# Side-chain changes in a nanobody against an MmcQ/YjbR family protein

A tryptophan on a helix, the only aromatic residue of the site, lay among aliphatic and acidic side chains on the target, an MmcQ/YjbR family DNA-binding protein from an Oscillospiraceae bacterium. All structures and binding outcomes described here were computed, and none was tested by experiment.

Target sequence: MTREELEIMILDRYGVRADYPFEDDLETGVFRHTGTGKWFALAMNINAQKLGKCEKMQTSVVNLKCAPEIIESLVGKEPGIYRAYHMNKLHWLTAVLSECTSDILSWLLDISYDLTRGKKKGLSH

Starting nanobody: QVQLQESGGGLVQAGGSLRLSCAASGSIFSGNAMGWYRQAPGKEREFVAGIFFVGVTVYADSVKGRFTISRDNAKNTVYLQMNSLKPEDTAVYYCAVILSATSFTSFYRISKDDYWGQGTQVTVSS

Folding the sequences together gives this model.
Amino acid sequence: MTREELEIMILDRYGVRADYPFEDDLETGVFRHTGTGKWFALAMNINAQKLGKCEKMQTSVVNLKCAPEIIESLVGKEPGIYRAYHMNKLHWLTAVLSECTSDILSWLLDISYDLTRGKKKGLSH
Amino acid sequence: QVQLQESGGGLVQAGGSLRLSCAASGSIFSGNAMGWYRQAPGKEREFVAGIFFVGVTVYADSVKGRFTISRDNAKNTVYLQMNSLKPEDTAVYYCAVILSATSFTSFYRISKDDYWGQGTQVTVSS
Repeated sequence: MTREELEIMILDRYGVRADYPFEDDLETGVFRHTGTGKWFALAMNINAQKLGKCEKMQTSVVNLKCAPEIIESLVGKEPGIYRAYHMNKLHWLTAVLSECTSDILSWLLDISYDLTRGKKKGLSH
Repeated sequence: QVQLQESGGGLVQAGGSLRLSCAASGSIFSGNAMGWYRQAPGKEREFVAGIFFVGVTVYADSVKGRFTISRDNAKNTVYLQMNSLKPEDTAVYYCAVILSATSFTSFYRISKDDYWGQGTQVTVSS
């Protein structure tokens, strides 16, 4: 899928739009829980070499929080799933949007959303 | 109301094979992890095998290499292929929908809110 399709999927599923907190990287979008501000997804355009590929091309990715044992079951086995770029490699993964199915991405998004969810009773809008 | 229905249990000789099936309603199957559990007489219910919606699998050590869990999302059905059966595999086997599974340990944190089948008997004779 494209970066735009990912943004639509996140908006439809969680009611969240990206924000852009990095002054020196206006293409890096952060998706946050509304109450706590915790990140559950980080969308970037990166050079594919950052993922250990030989190609010197830009690719759209999303970083998602995930349980370490699930990360280990996916990396090297599921197309488009890599150890995290820019994030803790034990608890985050990097998914290449053009290489992943929508089923894989939606599943990983739900995991990340649930893992980053704080308690918000009495503080929700 | 029946939301999970197991089938395929029976009597088999040691070293034999059985294939269990569990049909689920689409409302509880879609997006959720599925698990097989078993309970032998006088023992606590134990985890056997689990599968996430996208096909990632988890196995108890006692069955690893002998049992294979799979799912057909179009048919809302999960399967357990049991090979090289041993008498100690004798138990009632339960199918379950595991809500909010975010890790492999989610299969060990059984909740009363999870959905359970009625069970199917598997008996392995020596």

Residues were numbered sequentially along each chain, without an antibody numbering scheme. In the starting binder's CDR2, F52 lay against target I70 and the tryptophan, W107, while V54 met target I104 and W107, and V56 met target S73. In CDR3, T102 rested on target L115, and F104 covered target E69 and I70, with a backbone hydrogen bond to E69. Each step was made from, and compared with, the best design so far, called the baseline.

## 1. T102I

Under T102I, predicted binding to the target was essentially unaffected. This CDR3 threonine had contacted target L115, and isoleucine reached target I111 and D114 as well. The wider contact brought no evident benefit, and the starting design remained the baseline.

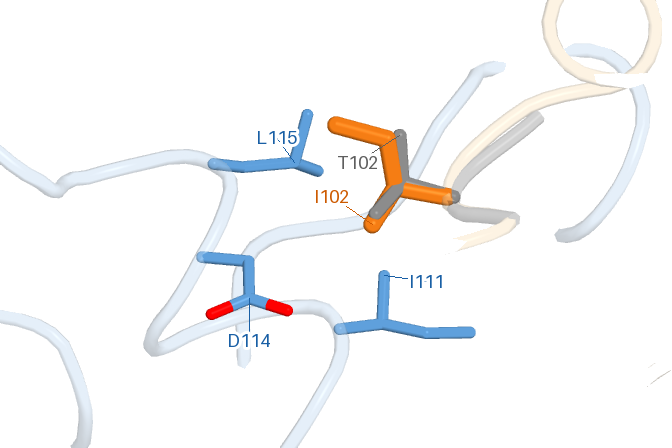
T102I beside target I111, D114 and L115, with the old side chain in gray, the new one in orange and target residues in blue. In every panel, a dashed line is a polar contact in that particular model; the text goes by what most predictions agree on, which may be fewer bonds.

## 2. F52D

Upon F52D, the complex was predicted to form less readily. The CDR2 phenylalanine had spanned target I70 and W107, whereas the aspartate variant could not be placed reliably on the target. A short, charged side chain was probably a poor partner for those nonpolar residues. Binder F52 was kept.

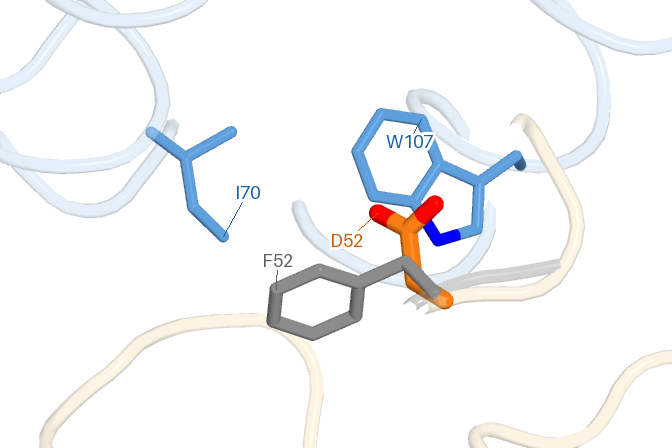
F52D laid onto the earlier design's pose, with target I70 and W107.

## 3. S103G

Predicted affinity for the target after S103G was reduced. The CDR3 serine had only grazed target A67, E69 and I70, yet the glycine variant had no dependable bound arrangement. Such light contacts did not explain the loss, although glycine may have loosened the loop. The mutation was dropped.

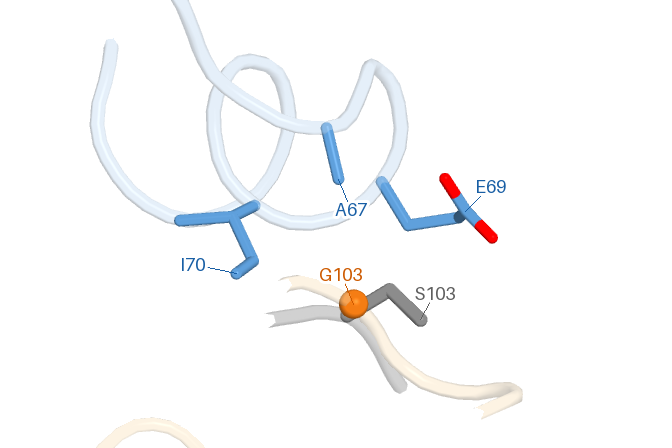
S103G near target A67, E69 and I70.

## 4. T102D

For T102D, modelled binding was lower. Threonine had rested on target L115, but with aspartate the binder's placement became uncertain. In the earlier pose, the new carboxylate would have faced nonpolar target I111 and L115 near acidic D110 and D114, plausibly an unfavorable setting for a negative charge. The baseline stood.

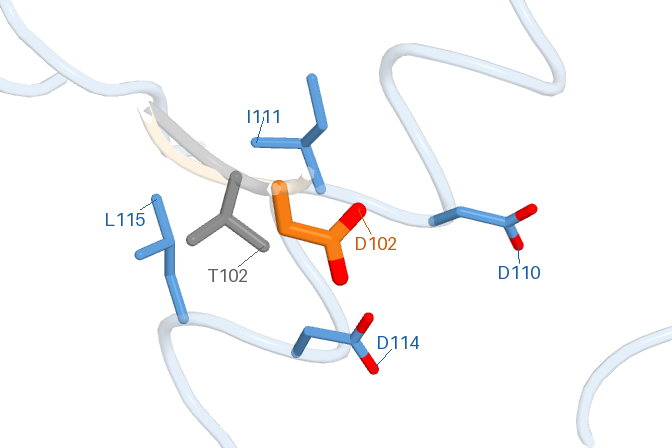
T102D laid onto the earlier design's pose, with target D110, I111, D114 and L115.

## 5. G31Y, V56I and S100R

According to the prediction, G31Y, V56I and S100R together made the binder far better at holding the target. In CDR1, G31 had made no consistent contact, whereas tyrosine lay against target D103, S106 and W107 and hydrogen-bonded to D103. Binder I56 kept the contact that valine had made with target S73. In CDR3, R100 reached target D114 where serine had found no regular partner, though it also approached the like charge of target R117.

Binder F53, itself unchanged, gained contact with target W107. Broader coverage of the tryptophan's helix probably contributed, but no single mutation could be credited. All three entered the baseline.

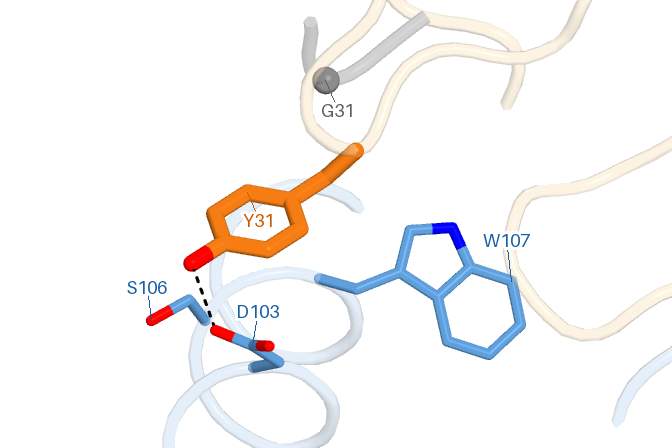
G31Y with target D103, S106 and W107.

## 6. S103R and Y108R

Under S103R and Y108R, both in CDR3, predicted binding was better. Binder R103 brushed target A67, E69 and I70 as serine had, and also grazed L115. Binder position 108 had no persistent contact before or after. The contacts explained little, although added positive charge may have suited this largely acidic site. Both mutations were carried forward.

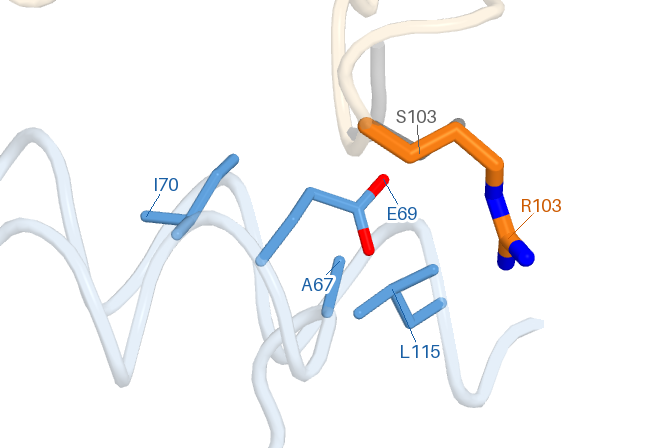
S103R with target A67, E69, I70 and L115.

## 7. Y31R

Upon Y31R, the complex was expected to form more readily. Arginine preserved the tyrosine's contacts with target D103, S106 and W107, and replaced the hydrogen bond to D103 with a salt bridge. Its long stem can lie along a surface while its tip pairs with a carboxylate, which apparently outweighed the nearby positive charge of target R13. Binder R31 joined the baseline.

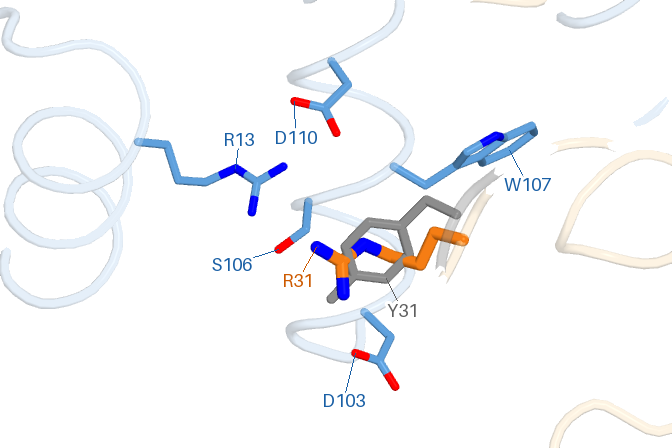
Y31R among target R13, D103, S106, W107 and D110.

## 8. V54P and I56M

Computed affinity after V54P and I56M was about the same. In CDR2, proline met target I104 and W107 just as valine had. Methionine retained the isoleucine's contacts, by then target S73 and L74, and extended to W107. This step could not distinguish two neutral mutations from two opposing ones, and the pair was not adopted.

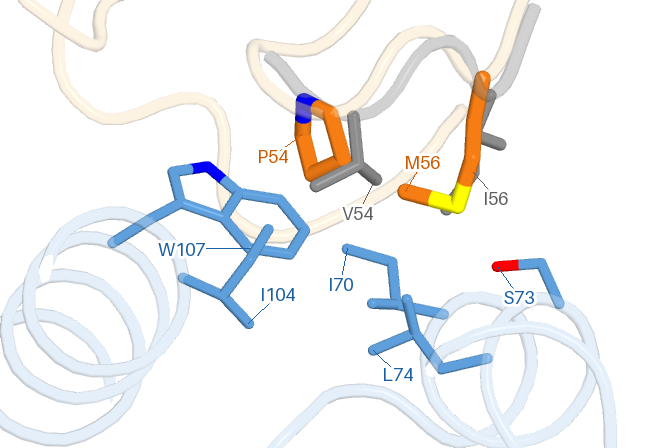
I56M and V54P with target I70, S73, L74, I104 and W107.

## 9. T102L

For T102L, predicted binding was far lower. In this baseline, threonine sat on target I111 and L115. Leucine instead contacted target D110, I111 and D114, and the surrounding interface rearranged. Binder R100 and R103 formed salt bridges with target D110 and D114, respectively, and binder A101 gained a backbone hydrogen bond to target W107. Meanwhile, binder R31 moved away from target R13, S106 and W107.

The new polar contacts evidently did not compensate. Because isoleucine had been tolerated in the starting design, shape may have mattered more than size: threonine and isoleucine branch at the beta carbon, and leucine one carbon farther out. Binder T102 stayed.

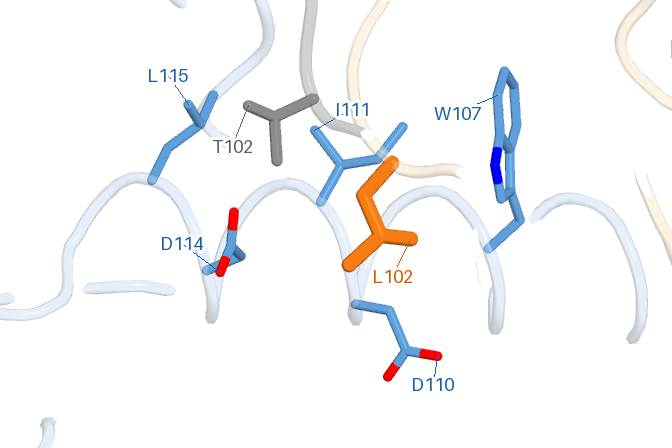
T102L with target W107, D110, I111, D114 and L115.

## 10. F53V

According to the prediction, F53V made the binder worse at holding the target. The CDR2 phenylalanine had covered target D103, I104 and W107, but valine reached only W107. Binder R31 also switched its salt bridge from target D103 to D110 and lost contact with S106 and W107. The ring therefore seemed both to cover the helix and to help position CDR1, and it was retained.

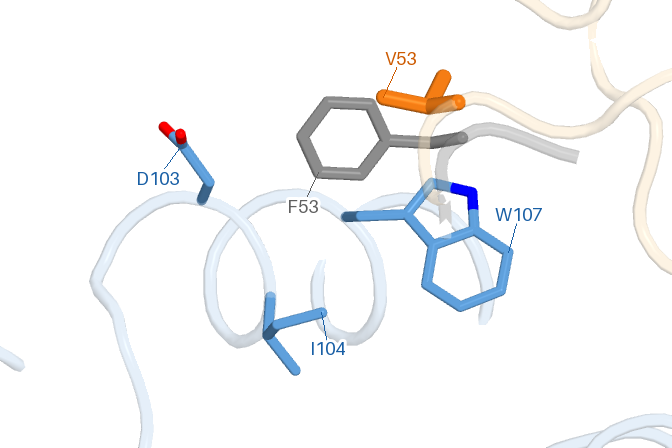
F53V with target D103, I104 and W107.

## 11. T102S, R103Q and F104Y

Under T102S, R103Q and F104Y, modelled binding was far worse. Binder S102 kept target L115 and hydrogen-bonded to D114, but lost the threonine's contact with I111. Binder Q103 settled against target A67, giving up the arginine's charge and its other light contacts. Binder Y104 still covered target E69 and I70 and gained a hydrogen bond to S73, but the backbone bond to E69 disappeared. Any of these CDR3 changes could have been responsible, and none was kept.

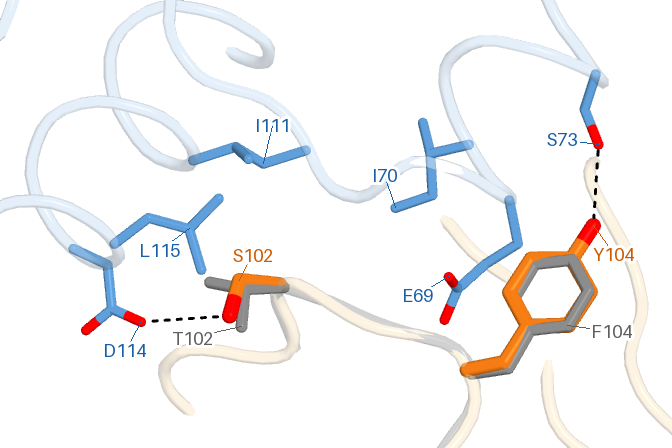
F104Y and T102S with target E69, I70, S73, I111, D114 and L115.

## 12. R103S

Upon R103S, the complex was predicted to form less readily. Both side chains only skimmed target A67, E69 and I70, and serine lost the faint contact with L115. Since binder R108 remained, this reversion showed that R103 made its own contribution, possibly through attraction to target E69. The arginine stayed in the baseline.

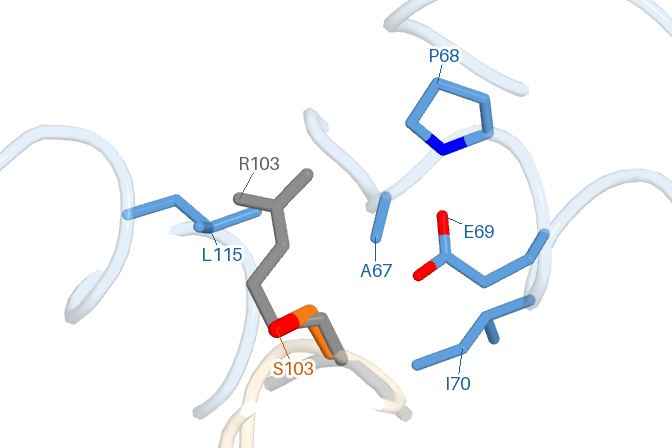
R103S with target A67, P68, E69, I70 and L115.

## 13. V54P

Predicted affinity after V54P alone was improved. Proline touched the same target residues as valine, I104 and W107, so new partners did not account for the gain. Its ring restricts the backbone and may have held CDR2 in a suitable shape. The comparison with step 8, made from the same baseline, suggested that I56M had offset this benefit. Binder P54 was carried forward.

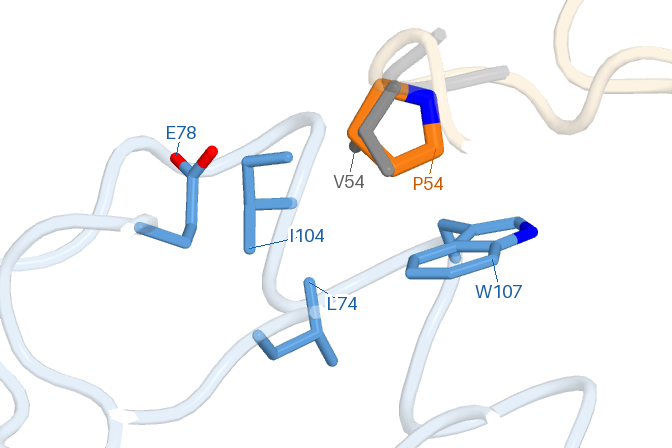
V54P with target L74, E78, I104 and W107.

## 14. R31W, P54G and R100K

For R31W, P54G and R100K together, computed binding was far lower. Binder W31 lay against target R13, S106 and W107 but lacked the arginine's contact with D103. Binder G54 scarcely reached target I104 and W107, on which proline had rested. Binder K100 reproduced the arginine's contact with target D114 and its proximity to R117. The contacts pointed toward binder positions 31 and 54, though the effects were not separated. The baseline was unchanged.

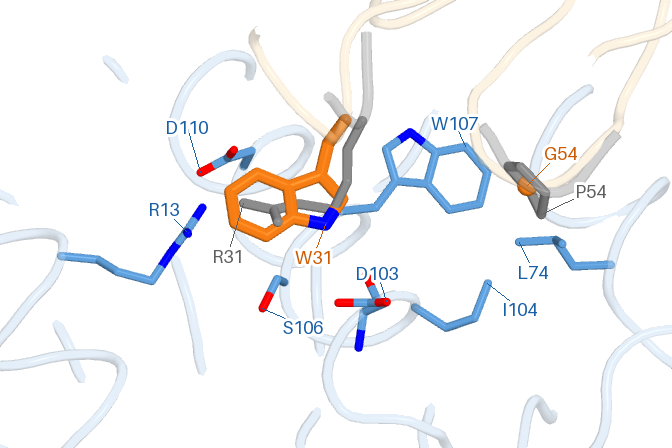
R31W and P54G with target R13, D103, I104, S106 and W107.

## 15. F52W and T102S

According to the prediction, F52W and T102S made the binder far worse at holding the target. Binder W52 kept target I70 and W107 and added S73. Binder S102 only grazed target A67 and L115, where threonine had sat against I111 and L115. Elsewhere, binder R31 lost target D103 and S106, and binder F104 lost its backbone hydrogen bond to target E69. The larger ring, the missing methyl group or both may have shifted the binder. Neither mutation was adopted.

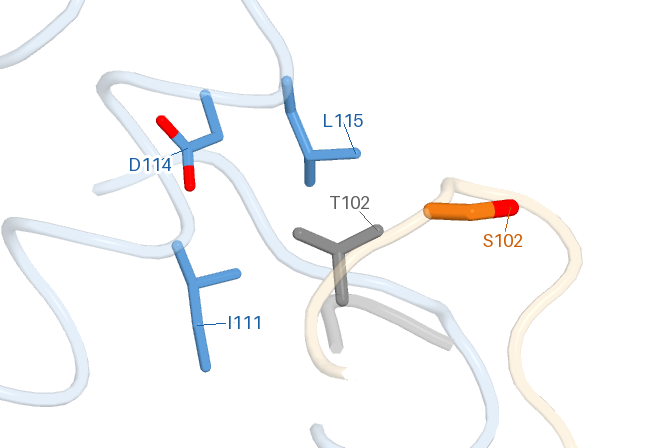
T102S with target I111, D114 and L115.

## The resulting design

The best design came from step 13. It carried G31R, V54P, V56I, S100R, S103R and Y108R, had a confidently modelled interface, and was predicted to bind far better than the start.

Final sequence: QVQLQESGGGLVQAGGSLRLSCAASGSIFSRNAMGWYRQAPGKEREFVAGIFFPGITVYADSVKGRFTISRDNAKNTVYLQMNSLKPEDTAVYYCAVILRATRFTSFRRISKDDYWGQGTQVTVSS

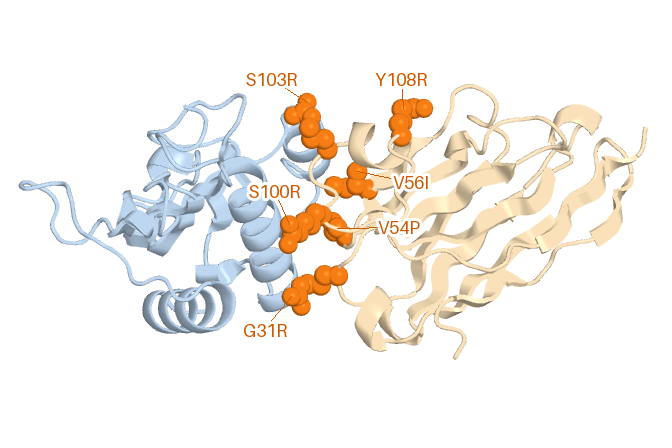
The final complex, with the target in pale blue, the binder in pale orange and side chains that differ from the start as orange spheres.

## What the predictions favored

The predictions favored nonpolar CDR2 side chains around target W107 and nearby I70, L74 and I104: phenylalanine at binder positions 52 and 53, proline at 54 and isoleucine at 56. In CDR3, the preferred arrangement placed beta-branched T102 on target I111 and L115, and F104 over target E69 and I70 with its backbone hydrogen bond intact.

Arginine suited the acidic residues around this patch. Binder R31 lay along target D103, S106 and W107, although its salt bridge did not persist in the final model. Binder R103 ended up against target A67 and salt-bridged to E69. Binder R100, on target D114, and R108, without a regular partner, were never tested alone.

The predictions argued against aspartate at binder positions 52 and 102, valine at 53, leucine at 102, and glycine or serine at 103. T102S appeared in two far poorer variants, but always with other mutations. Additional hydrogen bonds or salt bridges did not improve predicted binding in variants that also lost the hold of binder R31 on target W107 or the backbone bond from binder F104 to target E69.